# Tuning a minibinder against a RelE/StbE family toxin

The surface covered by this binder was a stretch of β-strands with nonpolar side chains, bordered by short helices, a loop and several charged residues. It belongs to a RelE/StbE family addiction module toxin from the Microgenomates group. All structures and binding outcomes here were computed, not measured.

Target sequence: MSQSYQVEYLPLTEKFFKKHPANLCSQILEKVDLVARDPFAPNSNLTQLKDPISGFRLRIGDFRIIYVLDKENRRLVVVKIDHRSSVYKP

Starting binder, a 93-residue helical miniprotein: SEEEREELLDALAIAALYFAYKAAKGDPGAESFLEALDEYLRRAGLDRESFKERIKEAKREYEAEIEKALGPLDEKLRFEMNKYLSKAGLYPD

The two are predicted to dock like this:
């Protein structure tokens, strides 16, 4: 039995979606929606952050999506979307 | 990794501000998110004063983006936000 979570994107992610091509944005939105249908299902593209009560990291190609779960209200809250090479600052 | 941990902590600080706003606006369950965050910090053995500093930095860095998305934060709303952060032990002085 799947437990669907409502997806919410925090304001910080707006810059990412405005900056990137529509087909990439659609791919991210779609994969996040799939995770939200059953956030606890096994998923090889997910890495649970260390000691996470609510923190998760989803890999999509060269991007990583950091989200948290609000389990009581069944919300999946996307906090950040980073390019894997974004830690390369110069 | 340490880099992944720093990334999560920064993201959680942003989430704390956002959920404090939602709690101040009466969103059901936003307060319980802040309580879960408080428990996570305790269980992870994380320095709470250091996390409060991250909240302060997030407020400075993302204030314009927050107000663009949520509208201007008047004094009454800020007071309520700070109340909810304080209840979770997260209010940066």
């Amino acid at each position: 039995m799947s437990q669907s979570y409502q997806v919410e994107y925090l304001p910080l992610t707006e810059k990412f979606f405005k900056k990137h091509p529509a087909n990439l944005c659609s791919q991210i939105l779609e994969k996040v929606d799939l995770v939200a249908r059953d956030p606890f299902a096994p998923n090889s593209n997910l890495t649970q952050l260390k000691d996470p009560i609510s923190g998760f990291r989803l890999r999509i190609g060269d991007f990583r999506i950091i989200y948290v779960l609000d389990k009581e209200n069944r919300r999946l809250v996307v906090v950040k979307i980073d390019h894997r090479s974004s830690v390369y600052k110069p | 990794s340490e880099e992944e941990r720093e990334e999560l902590l920064d993201a959680l600080a942003i989430a704390a501000l956002y959920f404090a706003y939602k709690a101040a606006k009466g969103d059901p369950g936003a307060e319980s998110f802040l309580e879960a965050l408080d428990e996570y910090l305790r269980r992870a053995g994380l320095d709470r004063e250091s996390f409060k500093e991250r909240i302060k930095e997030a407020k400075r860095e993302y204030e314009a983006e927050i107000e663009k998305a949520l509208g201007p934060l008047d004094e009454k709303l800020r007071f309520e936000m700070n109340k909810y952060l304080s209840k979770a032990g997260l209010y940066p002085d």

Each variant was compared with the parent sequence, the best design up to that point.

## 1. E65->S

Following E65->S, predicted binding was unaltered. In binder helix 3, E65 had formed a salt bridge with target K15, whereas serine only grazed target P11. Helix 2 gained packing on target I53, which may have offset the loss. The parent sequence stayed.

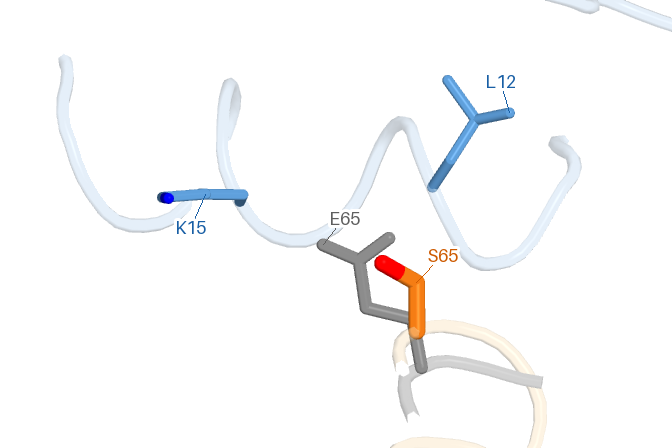
E65->S near target L12 and K15, with the old side chain gray, the new one orange and target residues blue. In every panel, a dashed line is a polar contact in that particular model; only those that persist from model to model count as bonds in the text.

## 2. F19->L/R43->E

The F19->L/R43->E variant was predicted to bind more weakly and was dropped. In helix 1, F19 had rested against target R75 and V77, while R43 in helix 2 had no stable contact. The variant could not be placed reliably, leaving the cause unclear.

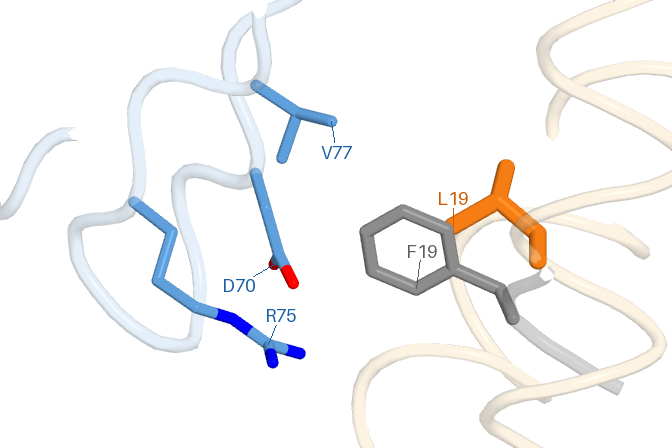
F19->L with target D70, R75 and V77.

## 3. A36->Y/A44->S

Introduced into helix 2, A36->Y/A44->S left the computed affinity about the same. Unlike alanine, Y36 reached the target loop, packing on I53 and hydrogen bonding to the P52 backbone. Position 44 stayed out of contact. The added interactions brought no clear benefit, and neither substitution was kept.

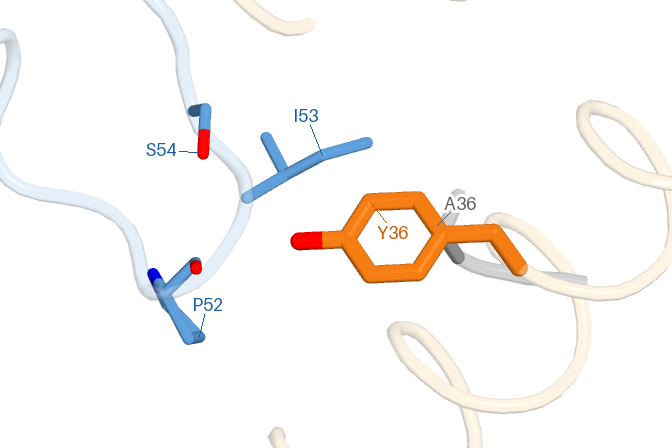
A36->Y beside target P52, I53 and S54.

## 4. L12->Y/Y40->D

With L12->Y/Y40->D, the modelled complex seemed more tightly bound. Binder L12 in helix 1 had only brushed target V68. Tyrosine packed on target V68 and I53 and hydrogen bonded to the S54 backbone, a plausible fit for a ring with a polar tip. In helix 2, D40 gave up most of Y40's packing on target P52 and I53. The pair, whose effects were not separated, entered the parent sequence.

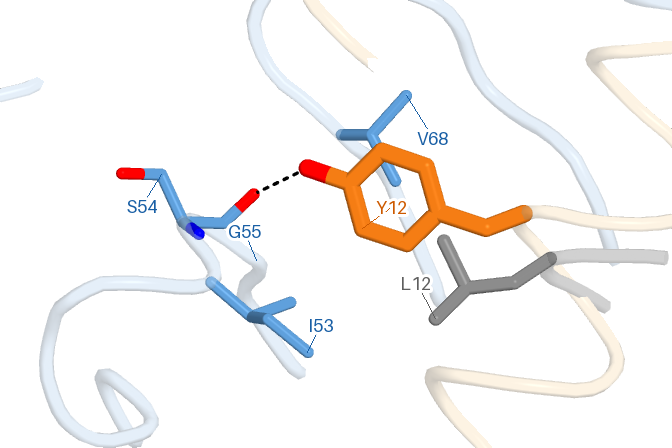
L12->Y among target I53, S54, G55 and V68.

## 5. L9->Q/A30->P

L9->Q/A30->P was predicted to loosen binding and was discarded. Glutamine lost binder L9's faint contact with target I53. Position 30, previously just within reach of target R75, now packed on target D70 and E72. Proline may have strained helix 2, or glutamine may have weakened packing around helix 1.

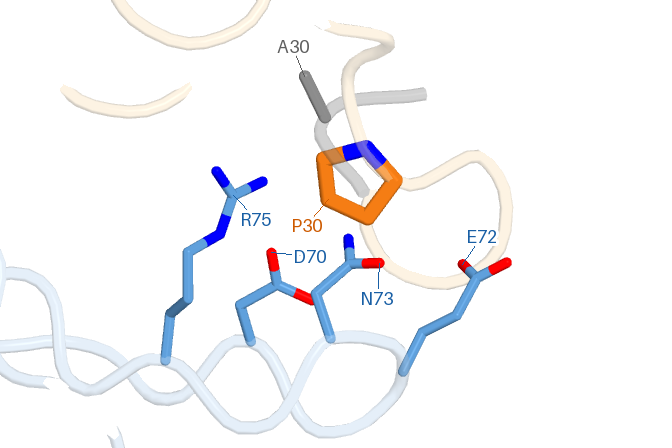
A30->P near target D70, E72, N73 and R75, with the old binder overlaid on the new pose.

## 6. I14->M/F33->H

Following I14->M/F33->H, predicted binding was sharply reduced. Binder I14 in helix 1 had packed on target V79, and F33 in helix 2 on target V68 and D70. No reliable pose emerged, but a flexible methionine and a more polar histidine may have suited this valine-rich surface poorly. Both were rejected.

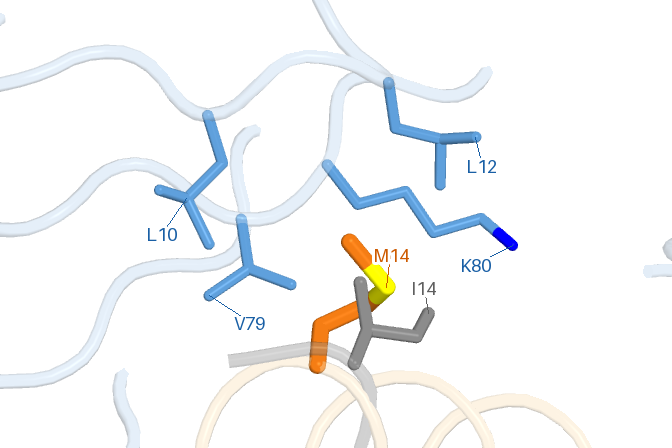
I14->M with target L10, L12, V79 and K80.

## 7. Y62->E/A69->S

The Y62->E/A69->S variant was expected to bind about as strongly as the parent sequence, which was retained. In helix 3, glutamate lost Y62's packing on target L12, while S69 still sat against target P11. Binder Y18 also lost its hydrogen bond to target E8. Neither lost contact appeared essential.

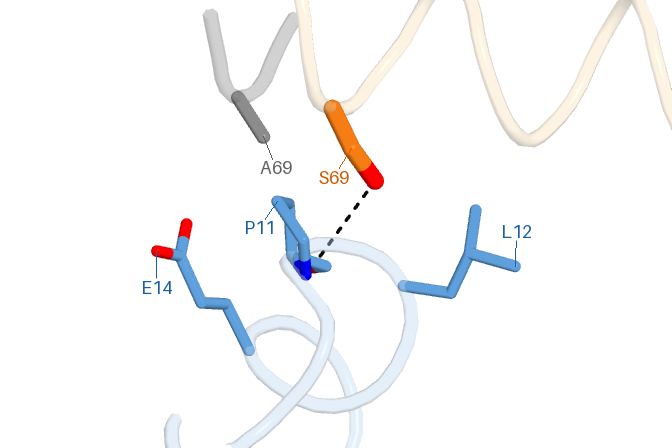
A69->S near target P11, L12 and E14.

## 8. F19->L

Introduced alone, F19->L roughly conserved the predicted affinity and was not adopted. Leucine lost the ring's contacts with target R75 and V77, while binder F33 and D40 gained contacts elsewhere. This cast suspicion on R43->E in variant 2, although the parent sequence had changed since then.

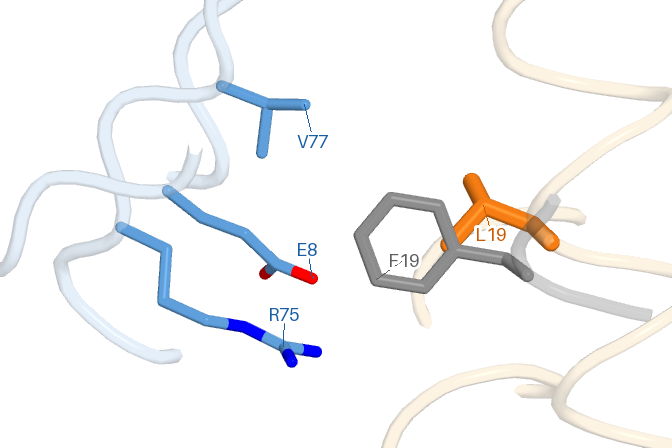
F19->L with target E8, R75 and V77.

## 9. L8->I/K22->R

With L8->I/K22->R, both in helix 1, the computed complex seemed tighter, and both were carried forward. I8 kept leucine's packing on target L49 and G55 and added F56, so its branched shape may have fitted better. R22 preserved the salt bridge to target E8 and remained near the like-charged target R75. Binder D40 also gained packing on target I53 and a hydrogen bond to the S54 backbone, although binder D27 lost its salt bridge to target R75.

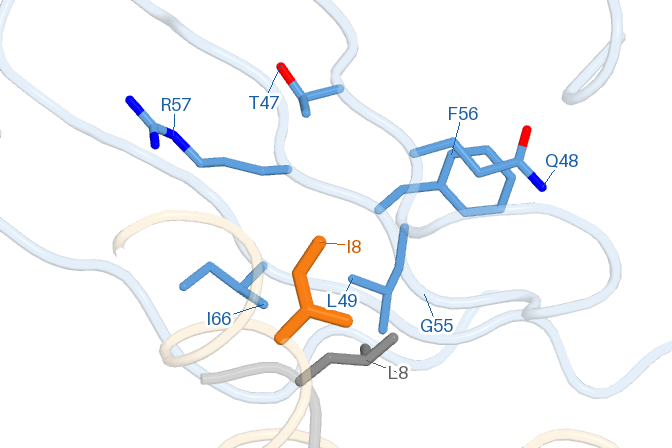
L8->I surrounded by target L49, G55, F56, R57 and I66.

## 10. G29->D/L41->V

G29->D/L41->V in helix 2 was predicted to tighten binding and joined the parent sequence. G29 had only skimmed target N73 and R75, whereas D29 packed on N73 and made a backbone hydrogen bond to it. Aspartate also tends to stabilize the start of a helix. Position 41 had no stable target contact either way, but an indirect contribution remained possible.

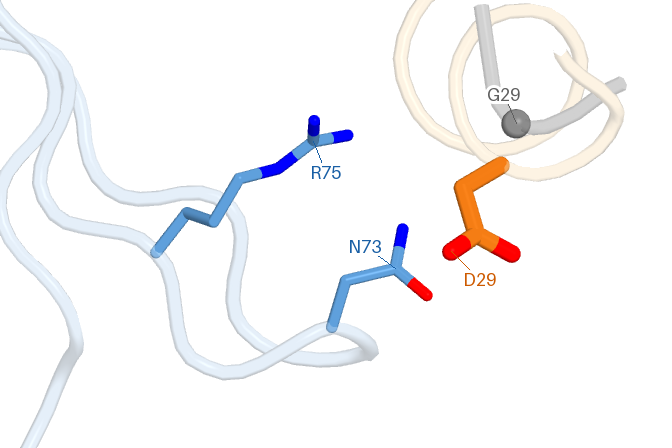
G29->D beside target N73 and R75.

## 11. E3->N/F33->Y

Following E3->N/F33->Y, modelled binding was reduced, and the pair was dropped. Binder F33 had lain across target V68, L69, D70 and V77, but tyrosine kept only D70. Its hydroxyl may have been hard to accommodate on this largely nonpolar patch. In helix 1, N3 also lost E3's marginal contact with target R64.

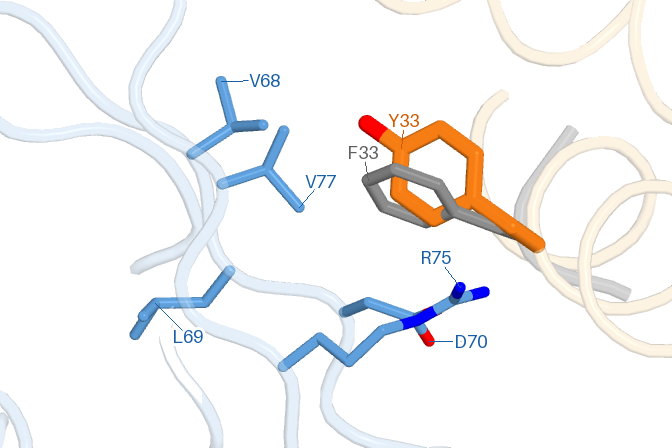
F33->Y against target V68, L69, D70, R75 and V77.

## 12. I8->L/E65->L

The I8->L/E65->L variant was predicted to bind far more weakly and was set aside. Restoring leucine at binder position 8 kept contacts with target L49 and P52 but lost G55, and binder Y12 lost its hydrogen bond to the G55 backbone. L65 still touched target L12 but could not form a salt bridge with K15. Since serine had been tolerated there, losing that bridge was probably not the whole explanation.

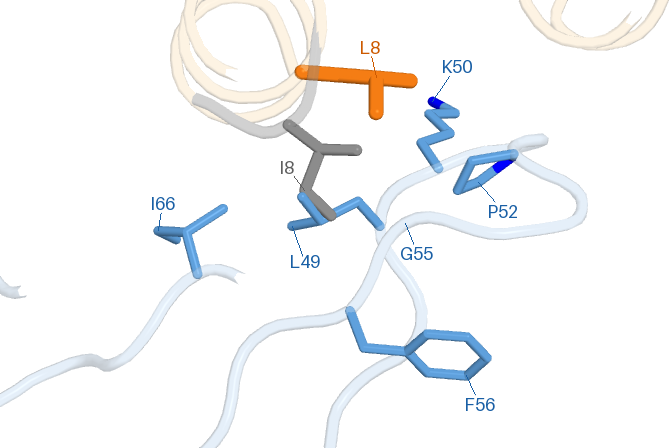
I8->L among target L49, K50, P52, G55, F56 and I66.

## 13. L9->I

Introduced into helix 1, L9->I improved the predicted affinity and was kept. Position 9 actually lost its packing on target P52. However, binder I8 gained target K50 and I53, and binder D10 formed a salt bridge with target K80, while binder E4 lost one with target R57. The benefit probably came indirectly, through how the helix settled.

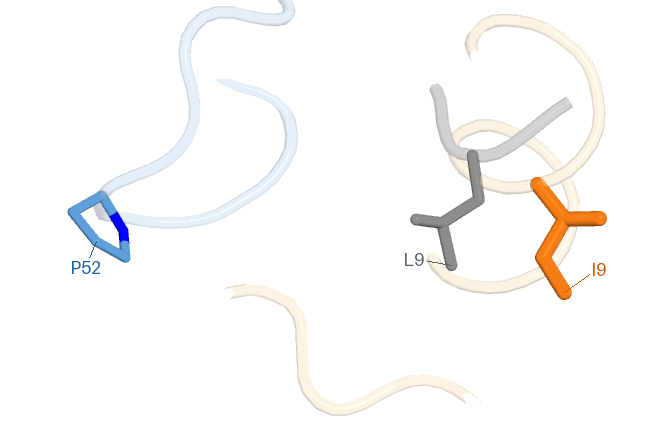
L9->I near target P52.

## 14. A44->Y/E65->W

With A44->Y/E65->W, the modelled complex seemed much more loosely bound. Y44 traded alanine's contact with target K50 for P52 and I53, and W65 traded the target K15 salt bridge for packing on P11 and L12. Binder I8, F19 and F33 each lost a contact, suggesting that the added bulk disturbed the central fit. The parent sequence stayed.

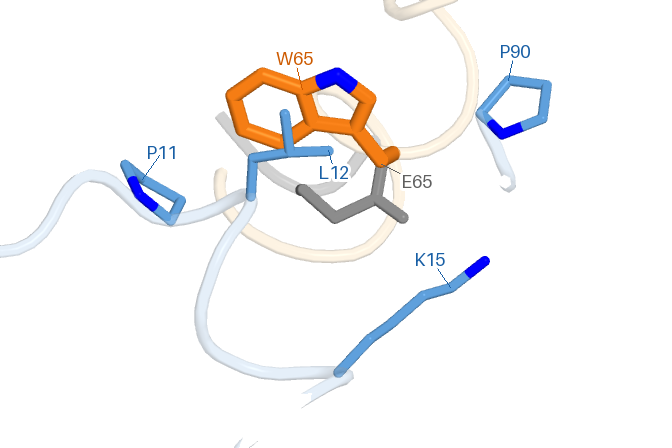
W at the site of E65->W, with target P11, L12, K15 and P90.

## 15. F19->Y/D40->L

F19->Y/D40->L was predicted to loosen binding greatly and was rejected. Y19 kept target V77 and hydrogen bonded to E8 but lost L10. L40 still packed on target I53 but lacked aspartate's hydrogen bond to the S54 backbone. The pose shifted, also breaking binder Y12's hydrogen bond to target G55, and either substitution could have been responsible.

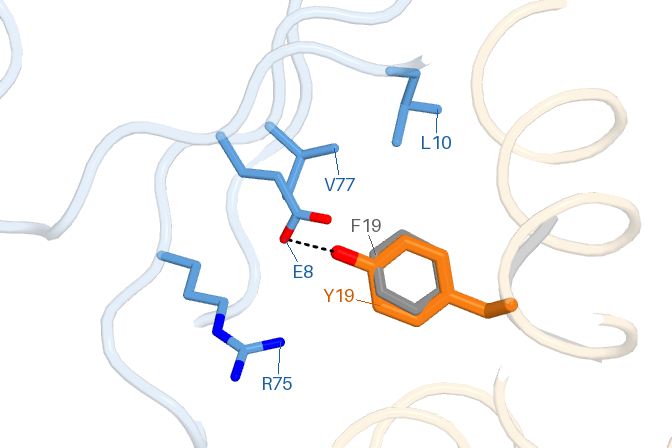
F19->Y with target E8, L10, R75 and V77.

## 16. I8->S/D29->S

Following I8->S/D29->S, computed binding was reduced, so neither was retained. S8 replaced packing on target L49, K50 and I53 with hydrogen bonds to the I53 and G55 backbone. S29 kept the backbone bond to target N73 and added bonds to R75. The new polar contacts apparently could not repay the lost packing, which included that of binder Y12 on target G55.

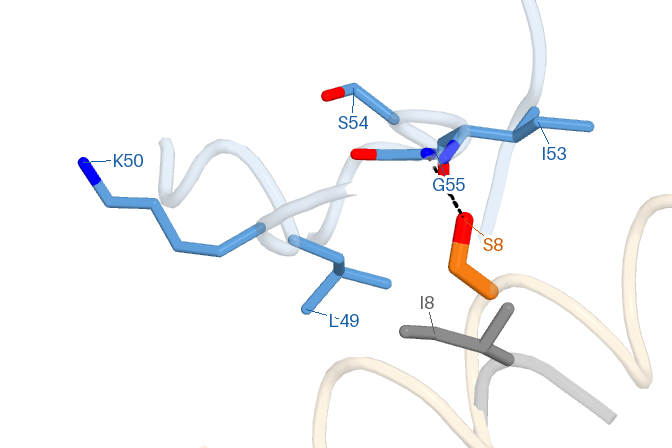
I8->S beside target L49, K50, I53, S54 and G55.

## 17. Y62->W/I66->M

The Y62->W/I66->M variant in helix 3 was predicted to bind far more weakly and was discarded. W62 added target P11 to tyrosine's contact with L12, while binder position 66 made no stable contact before or after. Binder F19 lost target L10, and F33 lost target V77. Crowding was possible, but these contacts did not explain so large a drop.

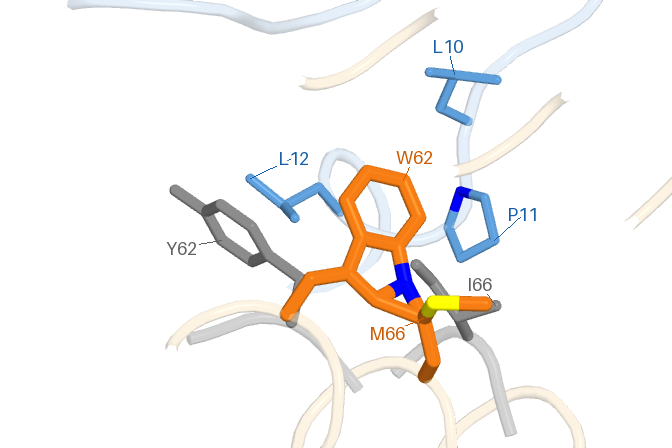
Y62->W/I66->M with target L10, P11 and L12.

## The resulting design

The best design came from variant 13 and was predicted to bind far better than the starting binder. It carried L8->I/L9->I/L12->Y/K22->R/G29->D/Y40->D/L41->V.

Final sequence: SEEEREEIIDAYAIAALYFAYRAAKGDPDAESFLEALDEDVRRAGLDRESFKERIKEAKREYEAEIEKALGPLDEKLRFEMNKYLSKAGLYPD

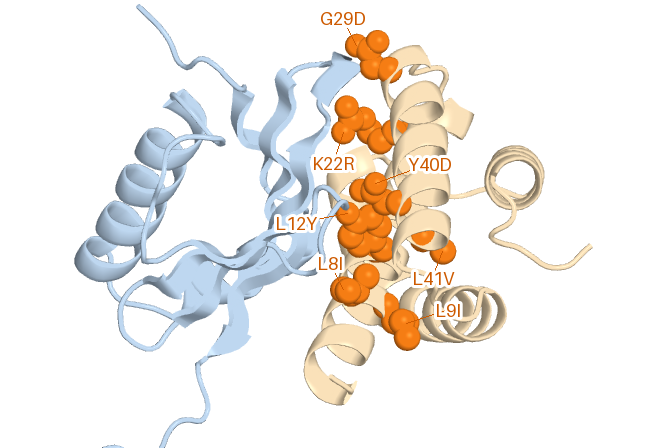
The final complex, with the target pale blue, the binder pale orange and side chains that differ from the start as orange spheres.

## What this target wants from a binder

The predictions favored a nonpolar center built from binder helices 1 and 2: I8 against target L49 and I53, I14 against target L12 and V79, and F33 across target V68 and V77. Binder F19 covered target L10 and V77, though leucine was tolerated, and I9 seemed to help indirectly.

At the target loop, they favored side chains able to hydrogen bond to the backbone, with binder Y12 reaching S54 and G55 and binder D40 reaching S54. Around the rim, binder D29 met target N73, and binder E7, D10, R22 and E65 paired with target R57, K80, E8 and K15, respectively, though the last bridge looked dispensable.

The models argued against more polar replacements at binder positions 8 and 33, leucine at 40, and bulky nonpolar replacements at 62 and 65, where polar residues were tolerated. Most of this evidence came from paired substitutions, so individual assignments remain tentative. Overall, the predictions favored preserving the central fit over adding contacts at its edges.